# Editing an antibody Fv against a Streptomyces DUF6415 protein

The target was a DUF6415 family natural product biosynthesis protein from Streptomyces, possibly a single domain of it. The site centred on a helical stretch from Pro49 to His57 and the following loop, Thr58 to Arg61, with Glu76 on another helix. All structures and binding effects described here were computed, not measured.

Target: MTATRPGVDAMEVHALITEALGATGVLPPHARLAELDEQLREEINRLIPIVRDKSDHTELRSRDWYALQQAADHAEDSLTYKLDEQPLAGALHVAELARRLCALQQAEGAKA

Starting design: VH: QVQLVQSGAEVKKPGASVKVSCKASGYDFDFYQMHWVRQAPGQGLEWMGTIYPNSAYINYAQKFQGRVSMTRDTSTSTVYMELSSLRYEDTAVYYCARDPKRRPVPDFTVESPLEVYWGQGTLVTVSS VL: QSVLTQPASVSGSPGQSITISCTGTSSDGGVIVRASWYQQHPGKAPKLMIYEVDQRASGVSSRFSGSKSGNTASLTISGLQAEDEADYYCFSSGKSYNRVFGGGTKLTVL

Predicted starting complex, target first:
């Protein structure tokens, strides 16, 4: 037991993901894309270490280990990109962050 | 270049608390986990916990759960370990140690050395 | 303790090969899912030798190798030299969230 647990509103995160995944079709204004970017990054940063710690307790080089590492690696890589000012590029970026967040959520929920 | 500089030796009475600091330099502080490890005189190594500086997520050893607190200050690149309700058997050298792996995976221009860097150690003596 | 068991001591002559074992001996806390090996000379901080079962740390001689079979990790040192005389610790995660060091093995080179 015993990781420190911040408060998390799962319903708000689900709504965030849903909006971000639809951003390429809706093309929200840049101000909204910036809000989505910030909120997605916050939740991604919260889950990465949880997934990394889970992988430290998973058999090295097993299928489950690779899946956990990949989810964390892909999420960390996506954090290195900045939100583009161009509308479609910005929408693609937040949709990608949302996909990485979904993968982290799935990895967190799967037992090692 | 990588340096971990710890605070100085401490003498404490049983029941007191001690807070040891570890200031990091020479690398991207947020991208490496930091471990706390202690060694009592003539004894083996004992892992106490790990902090992820970017998020402040912490994994404590079960033995110390409830007595240990780890924190960090990203503006000064410093991690802290506080141990409360001290006992005579808590007399030890306390080390911070940087995990060898950078997270996220670095770009392809430089291969990171696989090394653990240790602080110089902080002797904490619990004596009446 | 009951979590990771190492022999208390091992000895060998210069030029020999020796193996130090590290076996999980309790339930979730002792089940090895990965292992690292640390060398410690007296009065010095430990030095990482092997990471993730079999990866040598930077600057570590190819005389050091690591392996795992079942719930036992092994450190093998070939071509023993006087400077290899030190304490050696395995360090592993278990199936629970505990990380743990073995009790240590004193290597003597005779």
């Amino acid at each position: 037991m015993t990781a420190t647990r911040p408060g998390v509103d799962a319903m708000e995160v689900h709504a965030l993901i849903t909006e971000a995944l639809g951003a390429t079709g809706v093309l929200p204004p840049h101000a909204r894309l910036a809000e989505l970017d910030e909120q997605l990054r916050e939740e991604i940063n919260r889950l990465i270490p949880i997934v990394r710690d889970k992988s430290d307790h998973t058999e090295l080089r097993s299928r489950d280990w690779y899946a956990l590492q990949q989810a964390a690696d892909h999420a960390e890589d996506s954090l290195t990109y900045k939100l583009d000012e161009q509308p479609l590029a910005g929408a693609l970026h937040v949709a990608e962050l949302a996909r990485r967040l979904c993968a982290l959520q799935q990895a967190e929920g799967a037992k090692a | 270049q990588v340096q971990l500089v710890q605070s100085g030796a401490e003498v404490k009475k049983p029941g007191a608390s001690v807070k040891v600091s570890c200031k990091a330099s020479g690398y991207d502080f947020d991208f490496y986990q930091m471990h706390w490890v202690r060694q009592a005189p003539g004894q083996g190594l004992e892992w106490m916990g790990t902090i992820y500086p970017n998020s402040a997520y912490i994994n404590y050893a079960q033995k110390f759960q409830g007595r240990v607190s780890m924190t960090r200050d990203t503006s000064t690149s410093t991690v802290y370990m506080e141990l409360s309700s001290l006992r005579y058997e808590d007399t030890a050298v306390y080390y911070c140690a940087r995990d060898p792996k950078r997270r996220p995976v670095p770009d392809f221009t430089v291969e990171s050395p696989l090394e653990v860097y240790w602080g110089q150690g902080t002797l904490v003596t619990v004596s009446s | 303790q009951s979590v990771l068991t190492q022999p208390a001591s091992v000895s060998g002559s210069p030029g020999q090969s020796i193996t130090i074992s590290c076996t999980g001996t309790s339930s979730d806390g002792g089940v090895i899912v990965r292992a690292s090996w640390y060398q410690q000379h007296p009065g010095k901080a430990p030095k990482l030798m092997i990471y993730e079962v079999d990866q040598r740390a930077s600057g570590v001689s190819s005389r050091f190798s690591g392996s795992k079979s079942g719930n036992t990790a092994s450190l093998t040192i070939s071509g023993l030299q006087a400077e290899d005389e030190a304490d050696y610790y395995c360090f592993s995660s278990g199936k629970s969230y505990n990380r743990v060091f073995g009790g240590g093995t004193k290597l003597t080179v005779l």

Numbering runs sequentially along each chain, and residues without a heavy-chain or light-chain label are the target's. Each step was compared with the working design, the best so far, and its edits were kept only where stated.

## The light-chain loops and their heavy-chain neighbours

Step 1 combined heavy-chain V105I with light-chain G94R, and predicted affinity fell sharply. Heavy-chain Val105 had only grazed Glu76, while the light-chain Gly94 backbone had hydrogen-bonded to His57. Arginine may have crowded that spot, but no reliable pose emerged to show it.

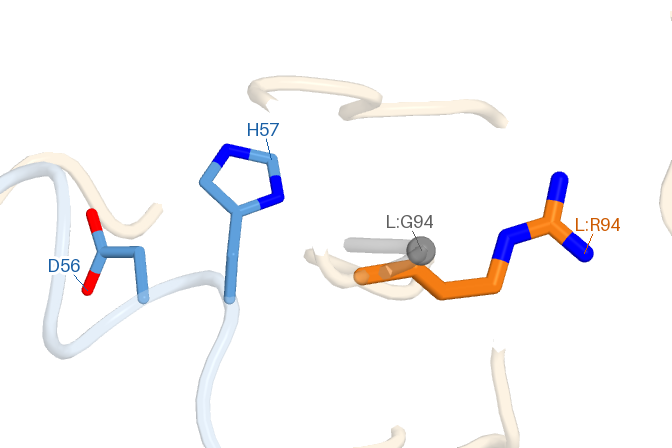
Light-chain G94R near Asp56 and His57, overlaid on the earlier pose, with the old side chain gray, the new one orange and target residues blue. The close-ups each come from a single predicted structure, whose polar contacts are dashed; the discussion ignores those that don't recur across predictions.

Step 2, heavy-chain I58Y with light-chain R34Q, left predicted affinity about level. The tyrosine packed against Ala3 and made a backbone hydrogen bond to it. The glutamine gave up a salt bridge to Asp56 but hydrogen-bonded to the Ser55 and Thr58 backbone. Gains and losses may have cancelled.

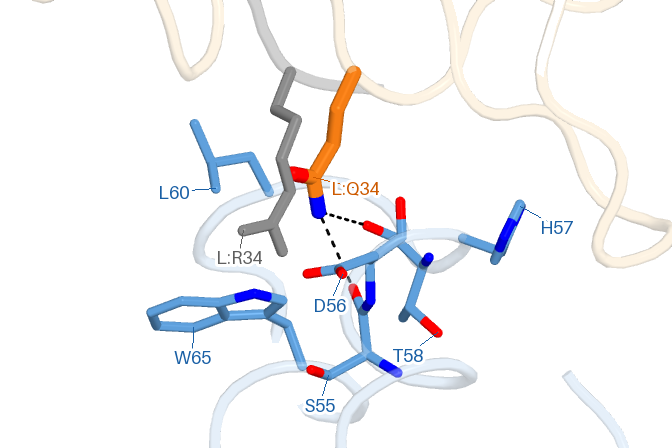
Light-chain R34Q with Ser55, Asp56, Thr58 and Leu60.

With light-chain D54F and N98K in step 3, predicted affinity dropped steeply. Phenylalanine could not replace the aspartate's salt bridge to Arg61, and the lysine added charge where asparagine had brushed His57. The pose was uncertain, so neither explanation was established.

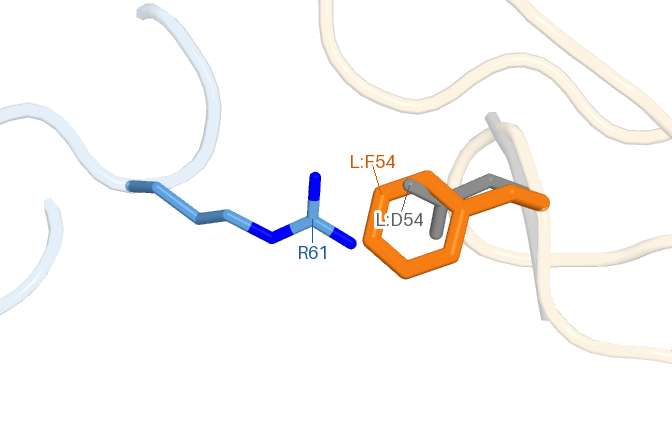
Light-chain D54F beside Arg61, overlaid on the earlier pose.

Step 4 tried light-chain D54W and G94T, and predicted affinity fell. Tryptophan lay against Leu60 and Arg61, which apparently did not make up for the lost salt bridge. Threonine kept the backbone bond to His57, but light-chain Val33 lost its own to Leu60.

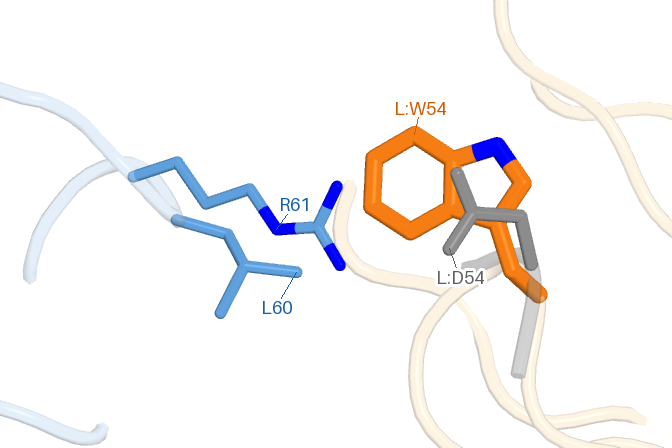
Light-chain D54W with Leu60 and Arg61.

Light-chain V53T and Y97S, in step 5, also lowered predicted affinity. The valine had packed on Leu60 and the tyrosine on His57. Both replacements offered less nonpolar surface, a plausible cost, though the variant could not be placed with confidence.

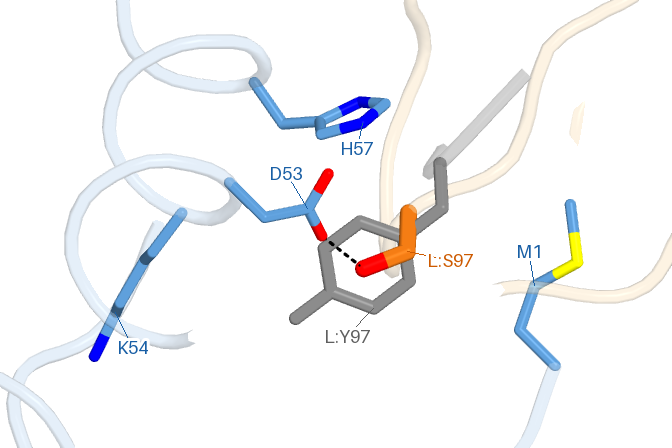
Light-chain Y97S with Asp53, Lys54 and His57.

## The heavy chain along the helices

Step 6 paired heavy-chain Y57F and R103I, and predicted affinity declined. The tyrosine had rested on Pro49, Ile50 and Asp53, and the arginine on the like-charged Arg52. Removing that repulsion might have been expected to help, and without a dependable pose the decline went unexplained.

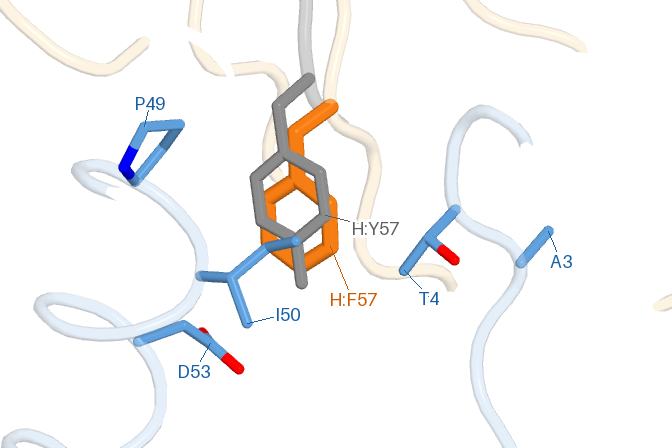
Heavy-chain Y57F with Pro49, Ile50 and Asp53.

After heavy-chain Q33R and light-chain G94S in step 7, predicted affinity rose, and both edits entered the working design. The glutamine had made no steady contact, whereas arginine formed a salt bridge with Asp56. Serine preserved the backbone bond to His57, and heavy-chain Arg103 moved from Arg52 to a salt bridge with Glu76. Better charge matching probably contributed, though neither edit was tested alone.

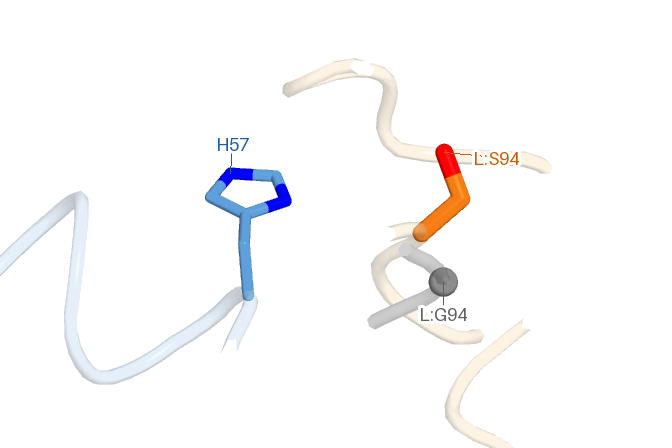
Light-chain G94S beside His57.

Step 8 introduced heavy-chain Y52H and P106Q, and predicted affinity fell. The tyrosine had packed on Pro49 and hydrogen-bonded to Asp53, while the proline had lain against Glu76 and Asp77. Neither polar replacement held a steady contact, suggesting that the lost packing mattered.

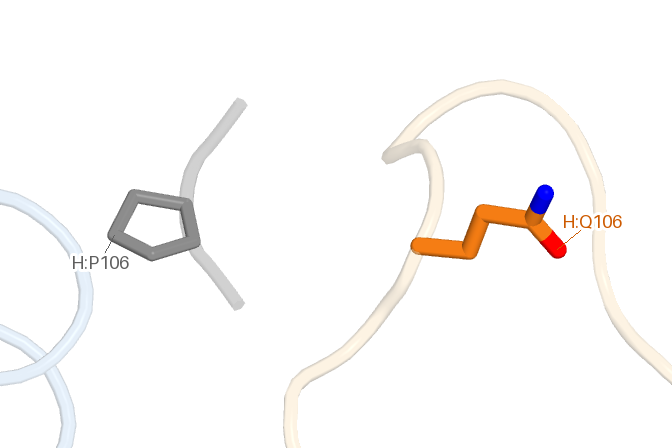
Heavy-chain P106Q, with the old binder overlaid on the new pose and no target residue near enough to draw.

Heavy-chain R33S and R103L in step 9 brought a fall in predicted affinity. The salt bridges to Asp56 and Glu76 both disappeared, and neither serine nor leucine engaged the target steadily. This was consistent with those acidic residues favoring positive partners.

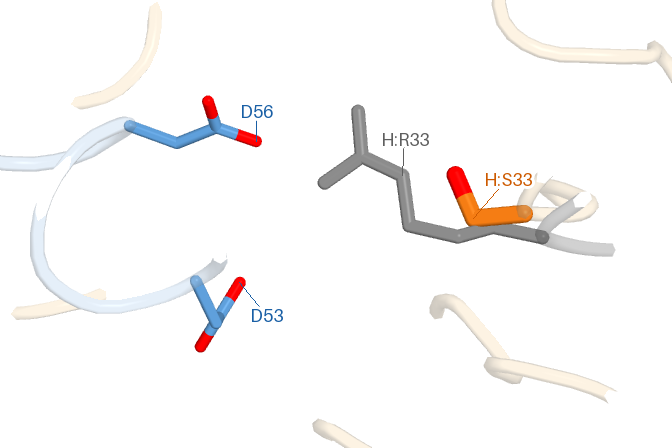
Heavy-chain R33S with Asp53 and Asp56.

## Around Asp56 and His57

Step 10 revisited heavy-chain Y57F, now with light-chain R34T; predicted affinity rose and both were kept. Phenylalanine lost the hydrogen bond to Asp53 but retained the ring packing. Threonine gave up arginine's salt bridge and backbone bonds, only skimming Asp56 and Leu60. Meanwhile, light-chain Glu52 left the like-charged Asp56 and gained a backbone bond to Arg61, and light-chain Val53 packed on Leu60. These shifts may explain the rise, as the edited residues' own contacts did not.

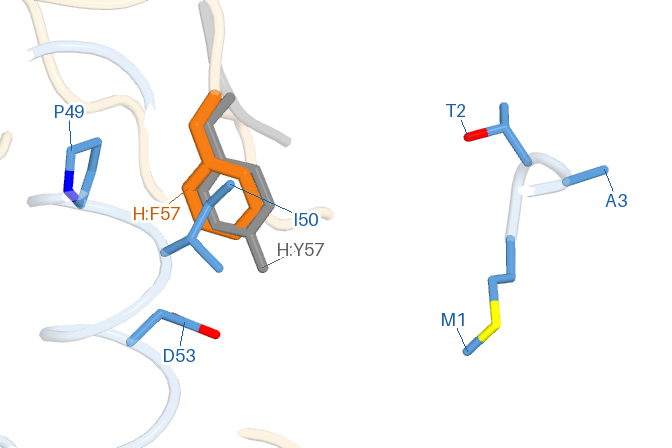
Heavy-chain Y57F with Ala3, Pro49, Ile50 and Asp53.

For light-chain S93Y and Y97F in step 11, predicted affinity fell far below the working design's. The serine had hydrogen-bonded to the Asp56 backbone, and the original tyrosine's backbone to His57. A ring may have been too bulky in the serine's place, but no trustworthy pose was available to check.

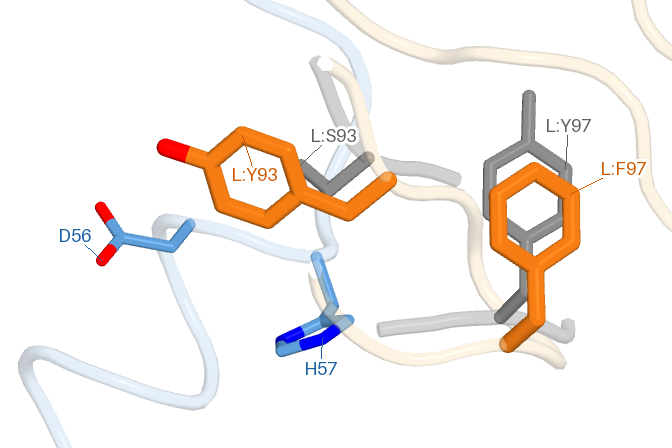
Light-chain S93Y and Y97F with Asp56 and His57.

## Heavy-chain CDR3 and the light-chain contacts

Step 12 joined heavy-chain P106I to light-chain T34R, and predicted affinity rose; both were carried forward. The proline had by then lost steady contact, whereas isoleucine packed on Gln70, Asp73 and His74. The restored arginine hydrogen-bonded to the backbone of Ser55, Asp56 and Thr58. Heavy-chain Arg102 and Val105 also reached Trp65, so a broader interface was a likely cause.

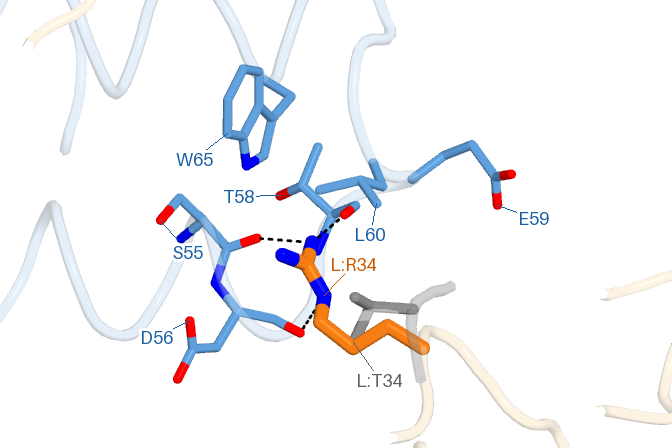
Light-chain T34R with Ser55, Asp56, Thr58 and Leu60.

Step 13, heavy-chain I106N with light-chain N98H, sent predicted affinity down sharply. The new asparagine held none of isoleucine's contacts, and the histidine lost the backbone bond and most of the packing at His57. Heavy-chain Lys101 also lost its salt bridge to Glu76, suggesting a wider loosening of that loop.

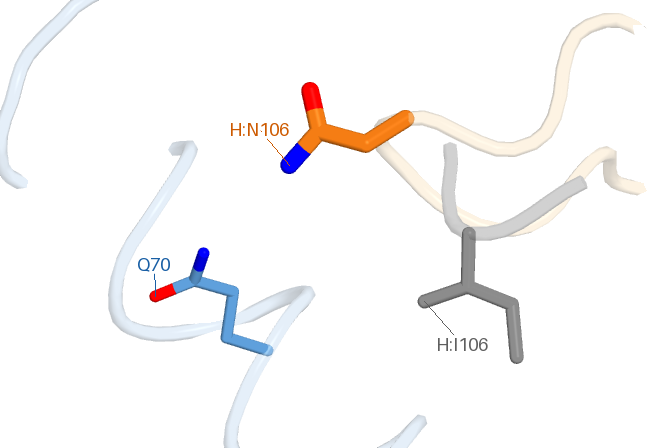
Heavy-chain I106N near Gln70, with the old binder overlaid on the new pose.

Heavy-chain V105E and light-chain S93E in step 14 caused a large fall in predicted affinity. The valine had packed on Trp65, Tyr66, Gln69 and Gln70, where glutamate made no steady contact. The light-chain glutamate traded a hydrogen bond for a place beside Asp56. Negative charge probably suited neither the partly aromatic patch nor the acidic one.

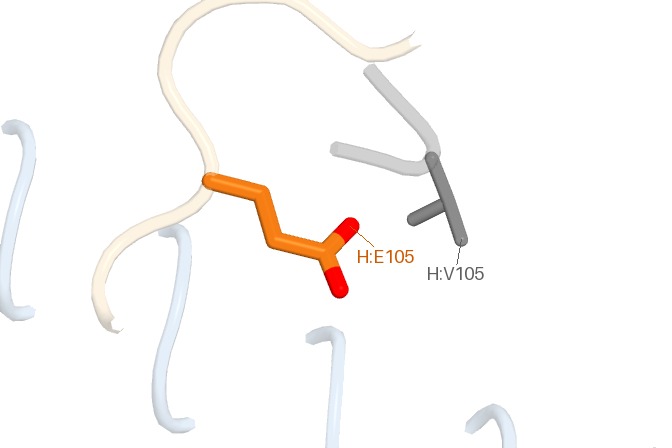
Heavy-chain V105E, with the old binder overlaid on the new pose and no target residue within drawing range.

In step 15, heavy-chain I106H and light-chain D54E lowered predicted affinity steeply. Glutamate kept the salt bridge to Arg61, but histidine made only glancing contact with Asp73 and His74, and neighbouring heavy-chain contacts to Trp65 and Glu76 vanished. The loss of isoleucine was the likelier cause, although it was not isolated.

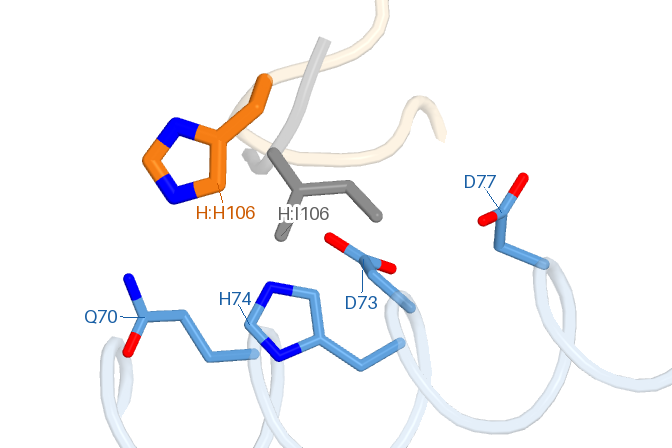
Heavy-chain I106H with Gln70, Asp73, His74 and Asp77.

## What the predictions favor

The best design came from step 12, with a confidently modelled interface and predicted affinity far above the start. Its net edits were heavy-chain Q33R, Y57F and P106I and light-chain G94S.

Final design: VH: QVQLVQSGAEVKKPGASVKVSCKASGYDFDFYRMHWVRQAPGQGLEWMGTIYPNSAFINYAQKFQGRVSMTRDTSTSTVYMELSSLRYEDTAVYYCARDPKRRPVIDFTVESPLEVYWGQGTLVTVSS VL: QSVLTQPASVSGSPGQSITISCTGTSSDGGVIVRASWYQQHPGKAPKLMIYEVDQRASGVSSRFSGSKSGNTASLTISGLQAEDEADYYCFSSSKSYNRVFGGGTKLTVL

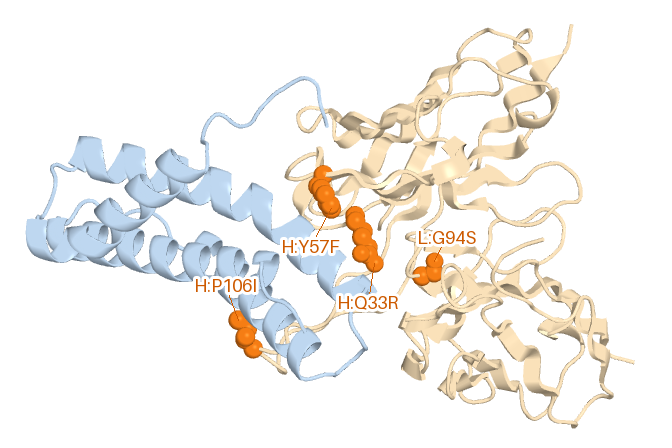
The final complex, with the target pale blue, the binder pale orange and side chains that differ from the start as orange spheres.

The predictions favored positive charge facing the target's acidic residues: heavy-chain Arg33 and Arg102 at Asp56, light-chain Arg99 at Asp53 and Asp56, and heavy-chain Lys101 at Glu76. Arg61 was matched by light-chain Asp54. Light-chain Arg34 bonded to the target backbone, though that position also tolerated glutamine and threonine.

Packing was carried by aromatic rings at heavy-chain 52 and 57, over Pro49 and Asp53, and by aliphatic heavy-chain Val105 and Ile106, along Trp65 to His74. Near Asp56 and His57, the predictions favored compact residues, namely serine at light-chain 93 and 94 and asparagine at 98.

Because edits came in pairs, the things to avoid remained inferences: polar or charged side chains at heavy-chain 105 and 106, bulk at light-chain 93 and 94, aromatics at light-chain 54, and added negative charge beside Asp56.